# An antibody Fv against an Acidithiobacillus phage protein

The target was a phage protein from Acidithiobacillus, or possibly one domain of it. Its site consisted of strands and connecting loops, with acidic side chains scattered among aromatic ones.

Target sequence: MSIDADNMSEEEIWKMLAVDGESVDVEGYFICFDEHDGIVWYTNCYGVDGAITNTEPRDEAKKAVLSFIKNVRAGRDYGPIP

Starting Fv: VH: QVQLQQPGAELVKPGASVKLSCKASGYTSTRFFFNWVKQRPGQGLEWIGNILLSRGYENYNERFKSKATLTVDTSSSTAYMQLSSLTSDDSAVYYCARKGKRPIGFAYWGQGTLVTVSA VL: EIVMTQAAPSVPVTPGESVSISCRSSKSLDAFFGYLGLYWFLQRPGQSPQLLIYRGSRRASGVPDRFSGSGSGTAFTLRISRVEAEDVGVYYCLQGYQKNKTFGAGTKLELK

This is the structural model for those sequences.
Amino acid sequence: MSIDADNMSEEEIWKMLAVDGESVDVEGYFICFDEHDGIVWYTNCYGVDGAITNTEPRDEAKKAVLSFIKNVRAGRDYGPIP
Amino acid sequence: QVQLQQPGAELVKPGASVKLSCKASGYTSTRFFFNWVKQRPGQGLEWIGNILLSRGYENYNERFKSKATLTVDTSSSTAYMQLSSLTSDDSAVYYCARKGKRPIGFAYWGQGTLVTVSA
Amino acid sequence: EIVMTQAAPSVPVTPGESVSISCRSSKSLDAFFGYLGLYWFLQRPGQSPQLLIYRGSRRASGVPDRFSGSGSGTAFTLRISRVEAEDVGVYYCLQGYQKNKTFGAGTKLELK
Repeated sequence: MSIDADNMSEEEIWKMLAVDGESVDVEGYFICFDEHDGIVWYTNCYGVDGAITNTEPRDEAKKAVLSFIKNVRAGRDYGPIP
Repeated sequence: QVQLQQPGAELVKPGASVKLSCKASGYTSTRFFFNWVKQRPGQGLEWIGNILLSRGYENYNERFKSKATLTVDTSSSTAYMQLSSLTSDDSAVYYCARKGKRPIGFAYWGQGTLVTVSA
Repeated sequence: EIVMTQAAPSVPVTPGESVSISCRSSKSLDAFFGYLGLYWFLQRPGQSPQLLIYRGSRRASGVPDRFSGSGSGTAFTLRISRVEAEDVGVYYCLQGYQKNKTFGAGTKLELK
């Protein structure tokens, strides 16, 4: 269950993840909020999973997610490719 | 709940090719990678590669690049692996594995397909 | 590629004992981007592998709390407290940090 969010604002994406419980796709990254572990995740084009957040407070978690989205839209690559 | 259905066995001749299938049912999002894993009799697990159902991103273990070709049929939620130029070294069980609704890779496994390469 | 080493090919155990199974990576798995892709699996005789632990320490759904995972960097441990007969099988670690995912060779848990 993921929503193509390429045309959504960062604030809309945060609401989808953290309030609506939806997974999104942004610039080829699958992003989801895992309520079980309290972590916002991504999966890149290699099927490598990474954590955008950990156990930080919600306000700090939001900042990290917004920053991640801006960075991937600006072309930053979060894939470990040895 | 995700179920991955694989045929139980394939008997093939040396030098031939075989195309193995892994059909997902239950939660069938196109946003998840199918992983393929080899296990020779009495041996350990070896990752072959993965493929994303929706976008055709495919990644291979270098040791399998000339042996395996991964494809998908999005409409049937089915991943395929073709093994070419079969030899006795290719006799093994081949598993597929995938995540479900949570982003936890390798959460679900098929029952495996036993490929026997025999003259 | 990252090599995953399980130094013990088998571990004999008496039911009720606690055991640890080790896995070491040839490269640190501490994530630069928050990556946490260390997995443990159990393969019981005649069955498909079953996910036990993800993210190094989190139990998969339905896995008893007597299974726990720990470690960081290059050294990882699966601990099984109060081993039961159903725990017999081969345990594998897997790193999913890179494009090329790699398993350890497996550690067989056997009843004495």

Residues are numbered sequentially along each chain, not by an antibody convention. Every structure and outcome here was computed, and none was measured in an assay. Each mutant was compared with its parent, the best design up to that point, and edits were carried forward only where stated.

## The heavy-chain loops

According to the prediction, the mutant combining heavy-chain Asn59Phe (CDR-H2) and Arg102His (CDR-H3) bound far worse than the parent. Asn59 had hydrogen-bonded to the backbone of target Cys45, while Arg102 had formed salt bridges with target Asp34 and Asp37. The mutant could not be placed reliably, so its contacts were unknown and neither edit could be singled out.

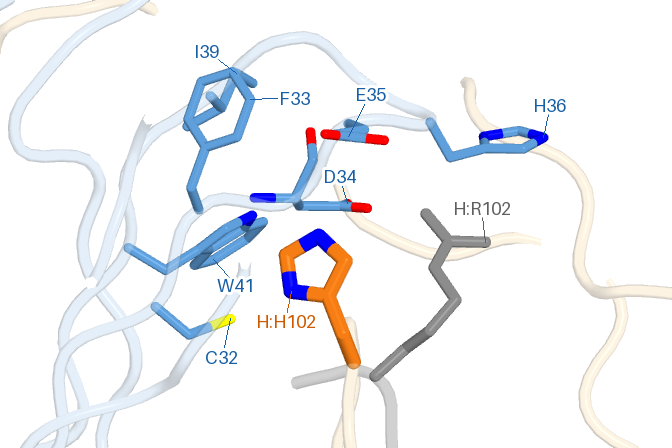
Heavy-chain Arg102His, laid onto the parent's pose near target Asp34, His36 and Trp41, with the old side chain gray, the new one orange and target residues blue. Here and below, any dashes link polar atoms that lie close in one sampled model; the text goes by what most predictions agree on, which may be fewer bonds.

Against the parent, heavy-chain Phe32Asn (CDR-H1) likely tied on binding. The phenyl ring had rested on target Phe30, whereas asparagine found no lasting partner. That aromatic contact apparently contributed little.

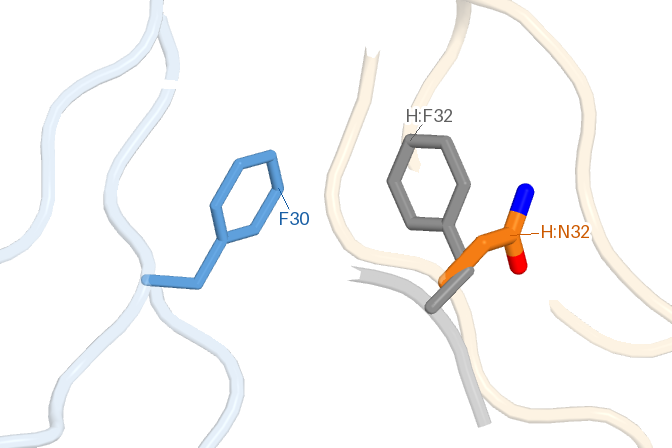
Heavy-chain Phe32Asn beside target Phe30.

## The surface around target Trp41 and Asp49

With light-chain Gly37Asn (CDR-L1) in place, predicted binding rose. Glycine had made no consistent contact, and asparagine only grazed target Val48 and Asp49. Elsewhere, light-chain Phe33 gained contact with target Ala51 and Ile52, and heavy-chain Arg55 paired with target Asp25. The benefit may therefore have come partly from reseating the loops. This mutant became the parent.

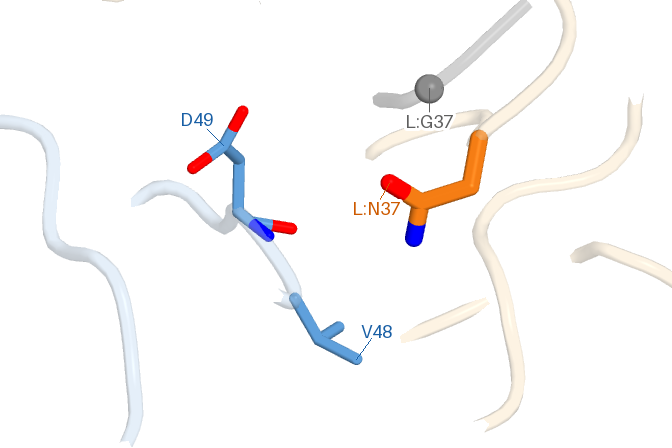
Light-chain Gly37Asn beside target Val48 and Asp49.

Heavy-chain Pro103Ile (CDR-H3), when placed in the parent, shifted predicted binding unfavorably. Proline had lain against target Asp34 and Trp41, and isoleucine kept neither contact. Proline's ring restricts the backbone and may have held the loop in a shape that fitted this surface.

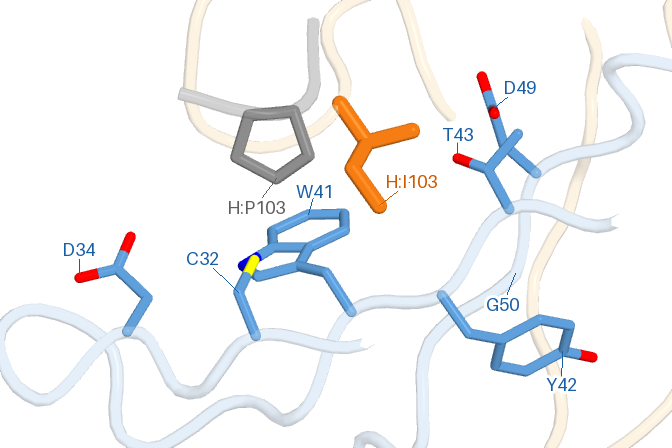
Heavy-chain Pro103Ile near target Cys32, Asp34 and Trp41.

The mutant carrying light-chain Tyr35Phe (CDR-L1) and Gly96Asn (CDR-L3) was predicted to bind better than the parent. Tyr35 had covered target Asp49 and Gly50, and phenylalanine also reached Ile39, Trp41 and Ala51. Losing the hydroxyl plausibly let the ring settle among these nonpolar groups. Asn96 hydrogen-bonded to the backbone of target Gly47, where glycine had merely brushed Val48. Both edits were carried forward, their separate shares unresolved by this comparison.

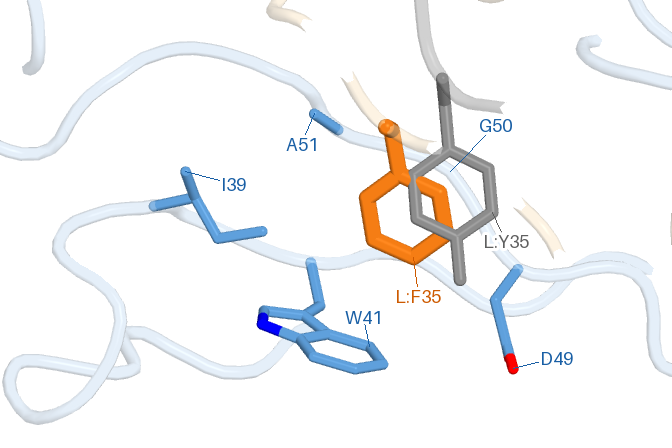
Light-chain Tyr35Phe among target Ile39, Trp41, Asp49, Gly50 and Ala51.

## Contacts across both chains

Against the parent, heavy-chain Tyr57Met (CDR-H2) and Ile104Leu (CDR-H3) with light-chain Phe32Leu (CDR-L1) likely lost heavily on binding. Met57 kept tyrosine's contact with target Cys45, and Leu32 skimmed target Ala51 as phenylalanine had. Leu104 lost a marginal contact with target Trp41, and neighboring heavy-chain Pro103 left target Phe30 and Cys32. These modest changes did not readily explain so large a drop.

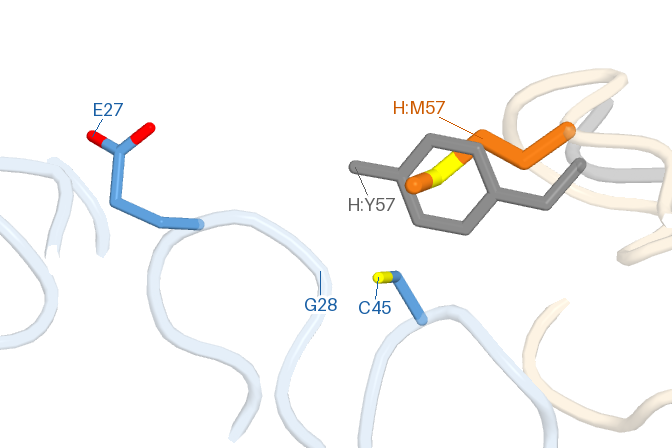
Heavy-chain Tyr57Met near target Glu27, Gly28 and Cys45.

With heavy-chain Arg31Glu (CDR-H1), heavy-chain Asn50Tyr (CDR-H2) and light-chain Phe33Asn (CDR-L1) in place, predicted binding fell sharply. Glu31 lost arginine's salt bridge to target Asp4, though it bonded to the Ser2 backbone. Tyr50 traded a hydrogen bond to the target's Tyr46 backbone for packing. Asn33 gave up the ring's contacts with target Ala51, Ile52 and Thr53 and bonded to the Asp49 backbone. Added negative charge probably suited this acidic target poorly, but the three effects were inseparable.

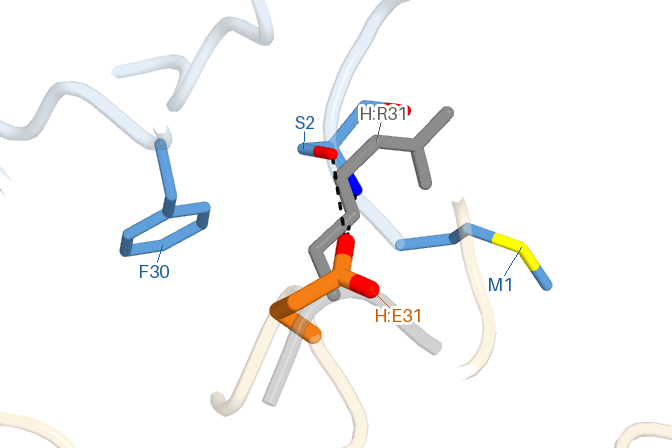
Heavy-chain Arg31Glu near target Met1, Ser2 and Phe30, with the parent laid onto the new pose.

Heavy-chain Tyr57Asp (CDR-H2) with light-chain Arg55Tyr (CDR-L2) and Lys101Ala (CDR-L3), when placed in the parent, shifted predicted binding strongly for the worse. Asp57 no longer reached target Cys45, and Ala101 lost lysine's hydrogen bond to the target's Tyr46 backbone. Tyr55 stayed against target Trp41 and bonded to the Gly50 backbone, but forfeited the salt bridge to Asp37. Together, the edits removed two positive charges and added a negative one, a plausible liability here.

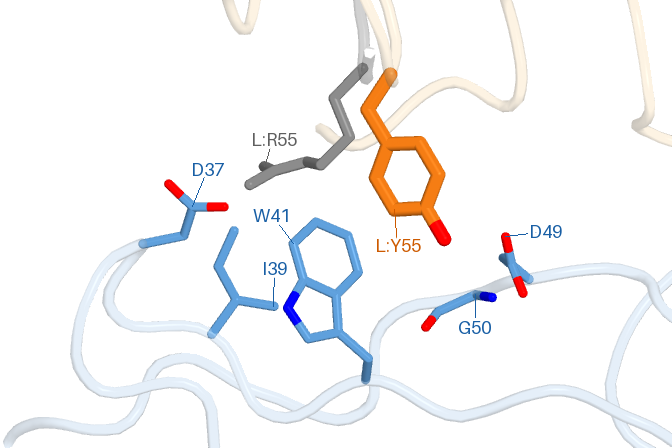
Light-chain Arg55Tyr among target Asp37, Ile39, Trp41, Asp49 and Gly50.

According to the prediction, the mutant with light-chain Tyr54His (framework) and Arg58Lys (CDR-L2) bound far worse than the parent. Tyr54 had hydrogen-bonded to target Asp37 and leaned on Trp41, while Arg58 had just reached Asp37. Neither replacement held a contact. Although lysine preserved the charge, both new side chains were shorter, suggesting that reach mattered.

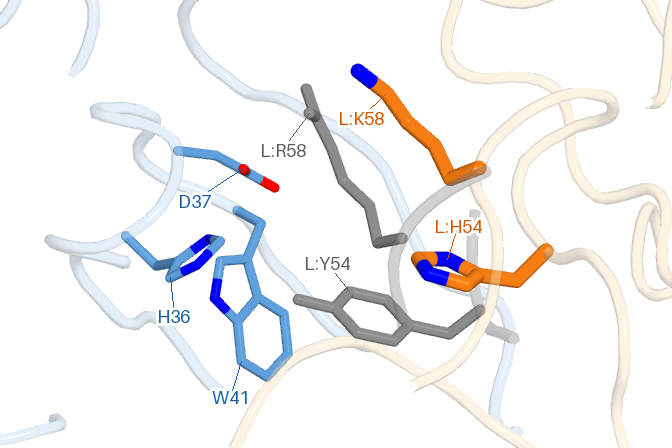
Light-chain Tyr54His and Arg58Lys near target His36, Asp37 and Trp41.

Against the parent, heavy-chain Phe33Pro (CDR-H1) with light-chain Asn37Met (CDR-L1) and Gln98Lys (CDR-L3) likely lost by a wide margin on binding. Phe33 had covered target Thr43, Cys45, Tyr46 and Gly47. Asn37 had by then acquired a hydrogen bond to the target's Asp49 backbone, and Gln98 had grazed Val48. Proline could have distorted its loop, and methionine lacks asparagine's amide, but the mutant's pose was too uncertain to test either explanation.

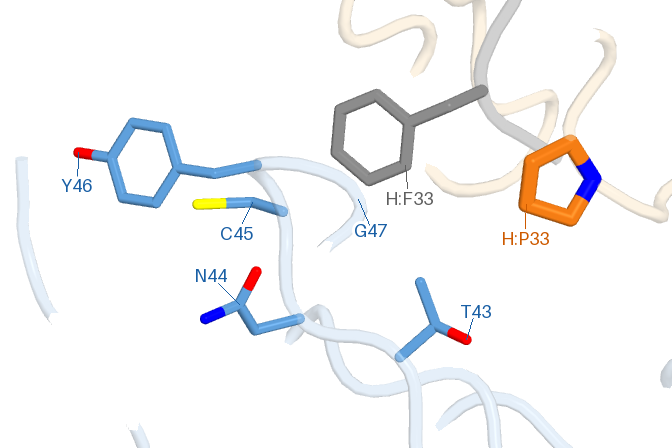
Heavy-chain Phe33Pro near target Thr43, Cys45, Tyr46 and Gly47.

## The target's N-terminus and Asp25

With heavy-chain Arg31Ser and Phe33His (both CDR-H1) and Leu52Val (CDR-H2) in place, predicted binding rose. Ser31 gave up the salt bridge to target Asp4 but hydrogen-bonded to Asp25 and met Phe30. His33 kept target Thr43 and gained Phe30, leaving Cys45, Tyr46 and Gly47. Val52 sat against target Cys45, where leucine had only skimmed Gly28. Heavy-chain Thr30 and Leu53 also gained contacts, so the smaller side chains may collectively have let both loops approach more closely. All three edits entered the parent.

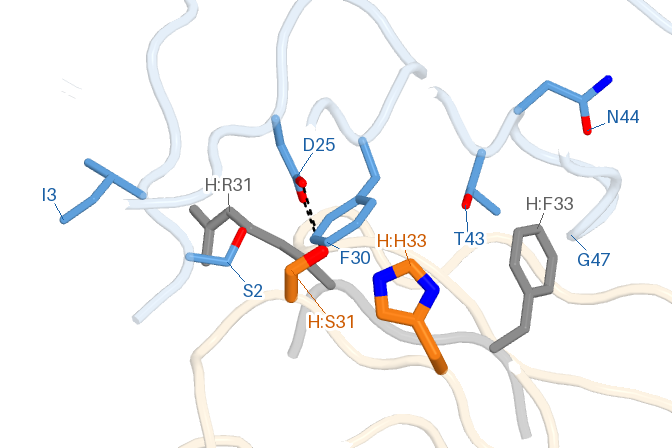
Heavy-chain Arg31Ser and Phe33His near target Ser2, Asp25, Phe30 and Thr43.

Heavy-chain Ser29Ile (CDR-H1) and light-chain Phe35Ile (CDR-L1), when placed in the parent, shifted predicted binding unfavorably. Ile29 lost serine's contact with target Met1. Ile35 touched the same target residues as phenylalanine (Trp41, Asp49, Gly50 and Ala51), but heavy-chain Lys99 lost its bonds to target Thr43 and Asp49. Either edit could have unsettled the fit.

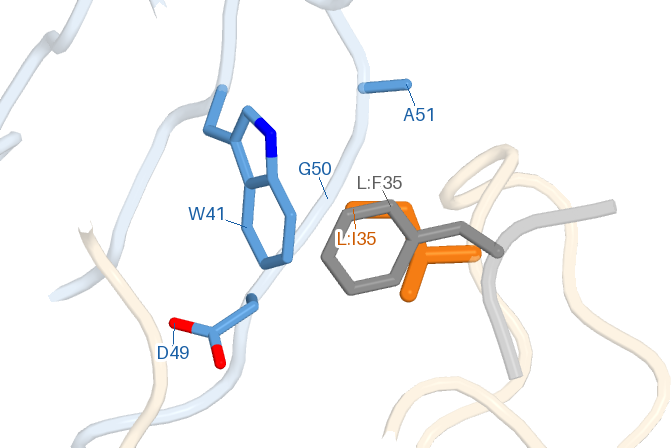
Light-chain Phe35Ile among target Trp41, Asp49, Gly50 and Ala51.

According to the prediction, the mutant with heavy-chain Tyr27Arg and Ser31Gln (both CDR-H1) bound far worse than the parent. Arg27 lost tyrosine's packing and backbone hydrogen bond at target Met1. Gln31 kept target Phe30 but not the bond to Asp25, and heavy-chain Leu53 withdrew from Asp25 and Gly28. Longer side chains may have disturbed the close fit, and extra positive charge did not compensate.

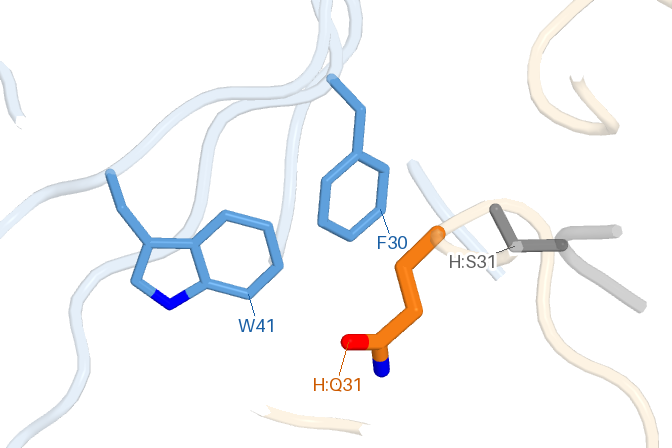
Heavy-chain Ser31Gln near target Phe30 and Trp41, with the parent laid onto the new pose.

## The strands facing the light-chain loops

Against the parent, heavy-chain Lys101Arg and Ile104Ala (both CDR-H3) with light-chain Phe33Tyr (CDR-L1) likely lost on binding. Arg101 brushed target Cys32 and Trp41, where lysine had lacked a partner, while Ala104 surrendered isoleucine's packing against Trp41. Tyr33 kept target Ala51 and Thr53, added Ile52 and Asn54, and hydrogen-bonded to Glu56. These gains were perhaps outweighed by the loss at Trp41 and of CDR-H1 hydrogen bonds to target Met1, Ser2 and Asp25.

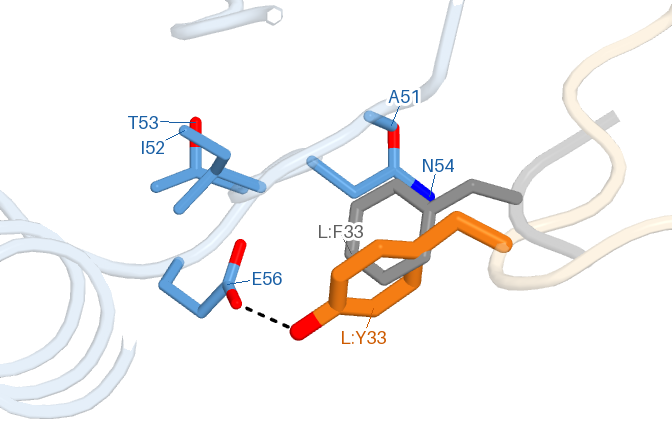
Light-chain Phe33Tyr along target Ala51, Ile52, Thr53, Asn54 and Glu56.

With light-chain Phe35Leu (CDR-L1) alone in place, predicted binding fell steeply. Leucine retained target Trp41, Gly50 and Ala51 but lost Asp49, and heavy-chain His33 came away from target Phe30 and Thr43. Hydrophobicity alone thus seemed insufficient. A flat ring probably fitted this surface better than a branched chain, consistent with the isoleucine mutant.

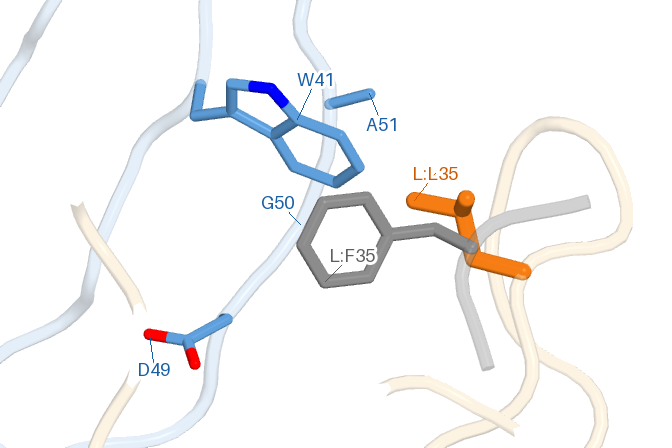
Light-chain Phe35Leu among target Trp41, Asp49, Gly50 and Ala51.

The light-chain reversion Asn96Gly (CDR-L3), when placed in the parent, left predicted binding about where it was. Hydrogen bonds to target Asp49 and the Gly47 backbone gave way to a glancing contact with Val48. Such bonds may do little more than repay the cost of displacing water. The tie suggested that Tyr35Phe had supplied most of the earlier paired gain, although the parent had since changed. Asn96 was retained.

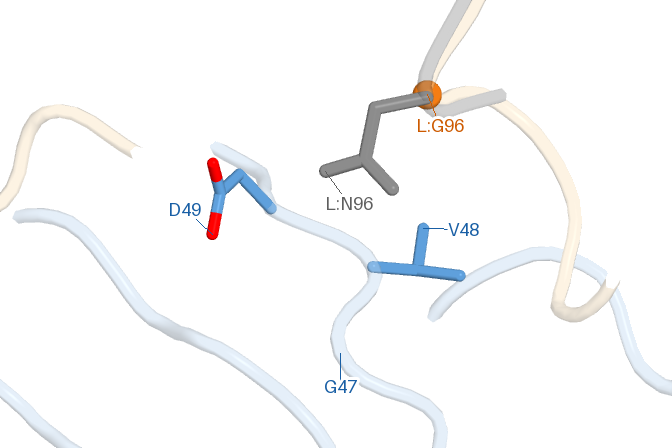
Light-chain Asn96Gly beside target Gly47, Val48 and Asp49.

## Acidic patches facing CDR-H2 and CDR-H3

According to the prediction, the heavy-chain Ser54Asn (CDR-H2) mutant bound much like the parent. Asparagine kept the backbone hydrogen bond to target Asp25 but exchanged serine's side-chain bond for bonds to target Ser2. Heavy-chain Thr30 meanwhile lost its own bond to Ser2, so the network seemed rearranged with little net benefit.

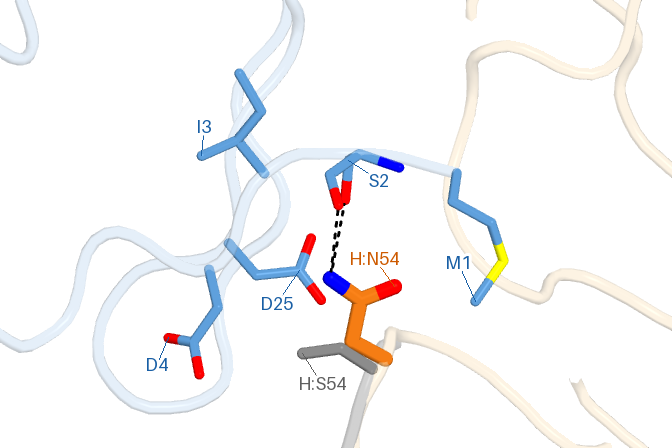
Heavy-chain Ser54Asn near target Ser2, Asp4 and Asp25.

Against the parent, heavy-chain Arg102Ala (CDR-H3) likely lost heavily on binding. Arginine had formed salt bridges with target Asp34 and Asp37 and hydrogen-bonded to His36, whereas alanine touched only Trp41. Heavy-chain Lys99 also lost its bonds to target Thr43 and Asp49. A long, positively charged side chain appeared to anchor this loop, a reading that also fitted the earlier histidine mutant.

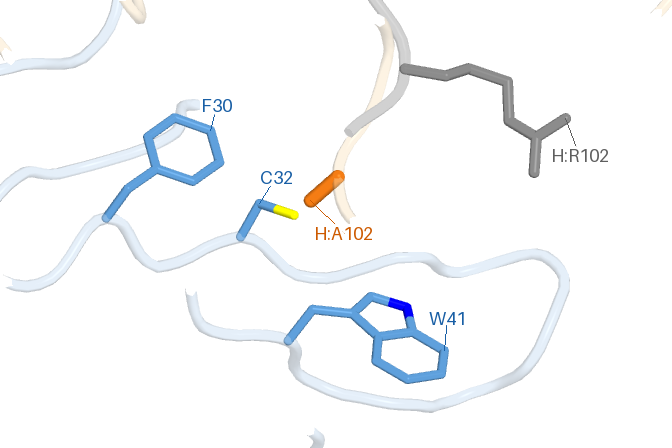
Heavy-chain Arg102Ala near target Phe30, Cys32 and Trp41, with the parent laid onto the new pose.

## The whole interface

The best design combined heavy-chain Arg31Ser, Phe33His and Leu52Val with light-chain Tyr35Phe, Gly37Asn and Gly96Asn. It was predicted to bind far better than the starting Fv, and its interface was modelled with confidence.

Final Fv: VH: QVQLQQPGAELVKPGASVKLSCKASGYTSTSFHFNWVKQRPGQGLEWIGNIVLSRGYENYNERFKSKATLTVDTSSSTAYMQLSSLTSDDSAVYYCARKGKRPIGFAYWGQGTLVTVSA VL: EIVMTQAAPSVPVTPGESVSISCRSSKSLDAFFGFLNLYWFLQRPGQSPQLLIYRGSRRASGVPDRFSGSGSGTAFTLRISRVEAEDVGVYYCLQNYQKNKTFGAGTKLELK

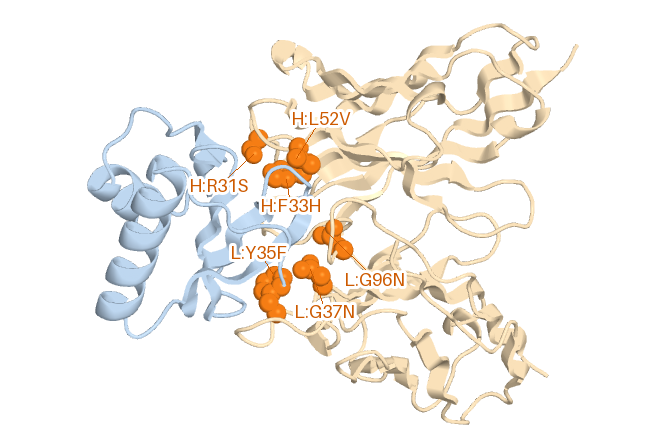
The final complex, with the target pale blue, the binder pale orange and side chains that differ from the start as orange spheres.

The predictions favored long basic side chains at the target's Asp34–Asp37 loop, above all heavy-chain Arg102, supported by light-chain Tyr54, Arg55 and Arg58. Around target Trp41 and Asp49, they favored phenylalanine at light-chain 35, asparagine at light-chain 37 and proline at heavy-chain 103. Near target Asp25, Phe30 and Cys45, they favored the more compact heavy-chain set of Ser31, His33 and Val52, tested only as a group. Heavy-chain 32 and 54 and light-chain 96 tolerated the substitutions tried.

The predictions argued against removing the charge at heavy-chain 102, replacing the proline beside it with isoleucine, or putting an aliphatic side chain at light-chain 35. Less certainly, since those edits came in combinations, they discouraged added acidic residues and shorter side chains facing target Asp37.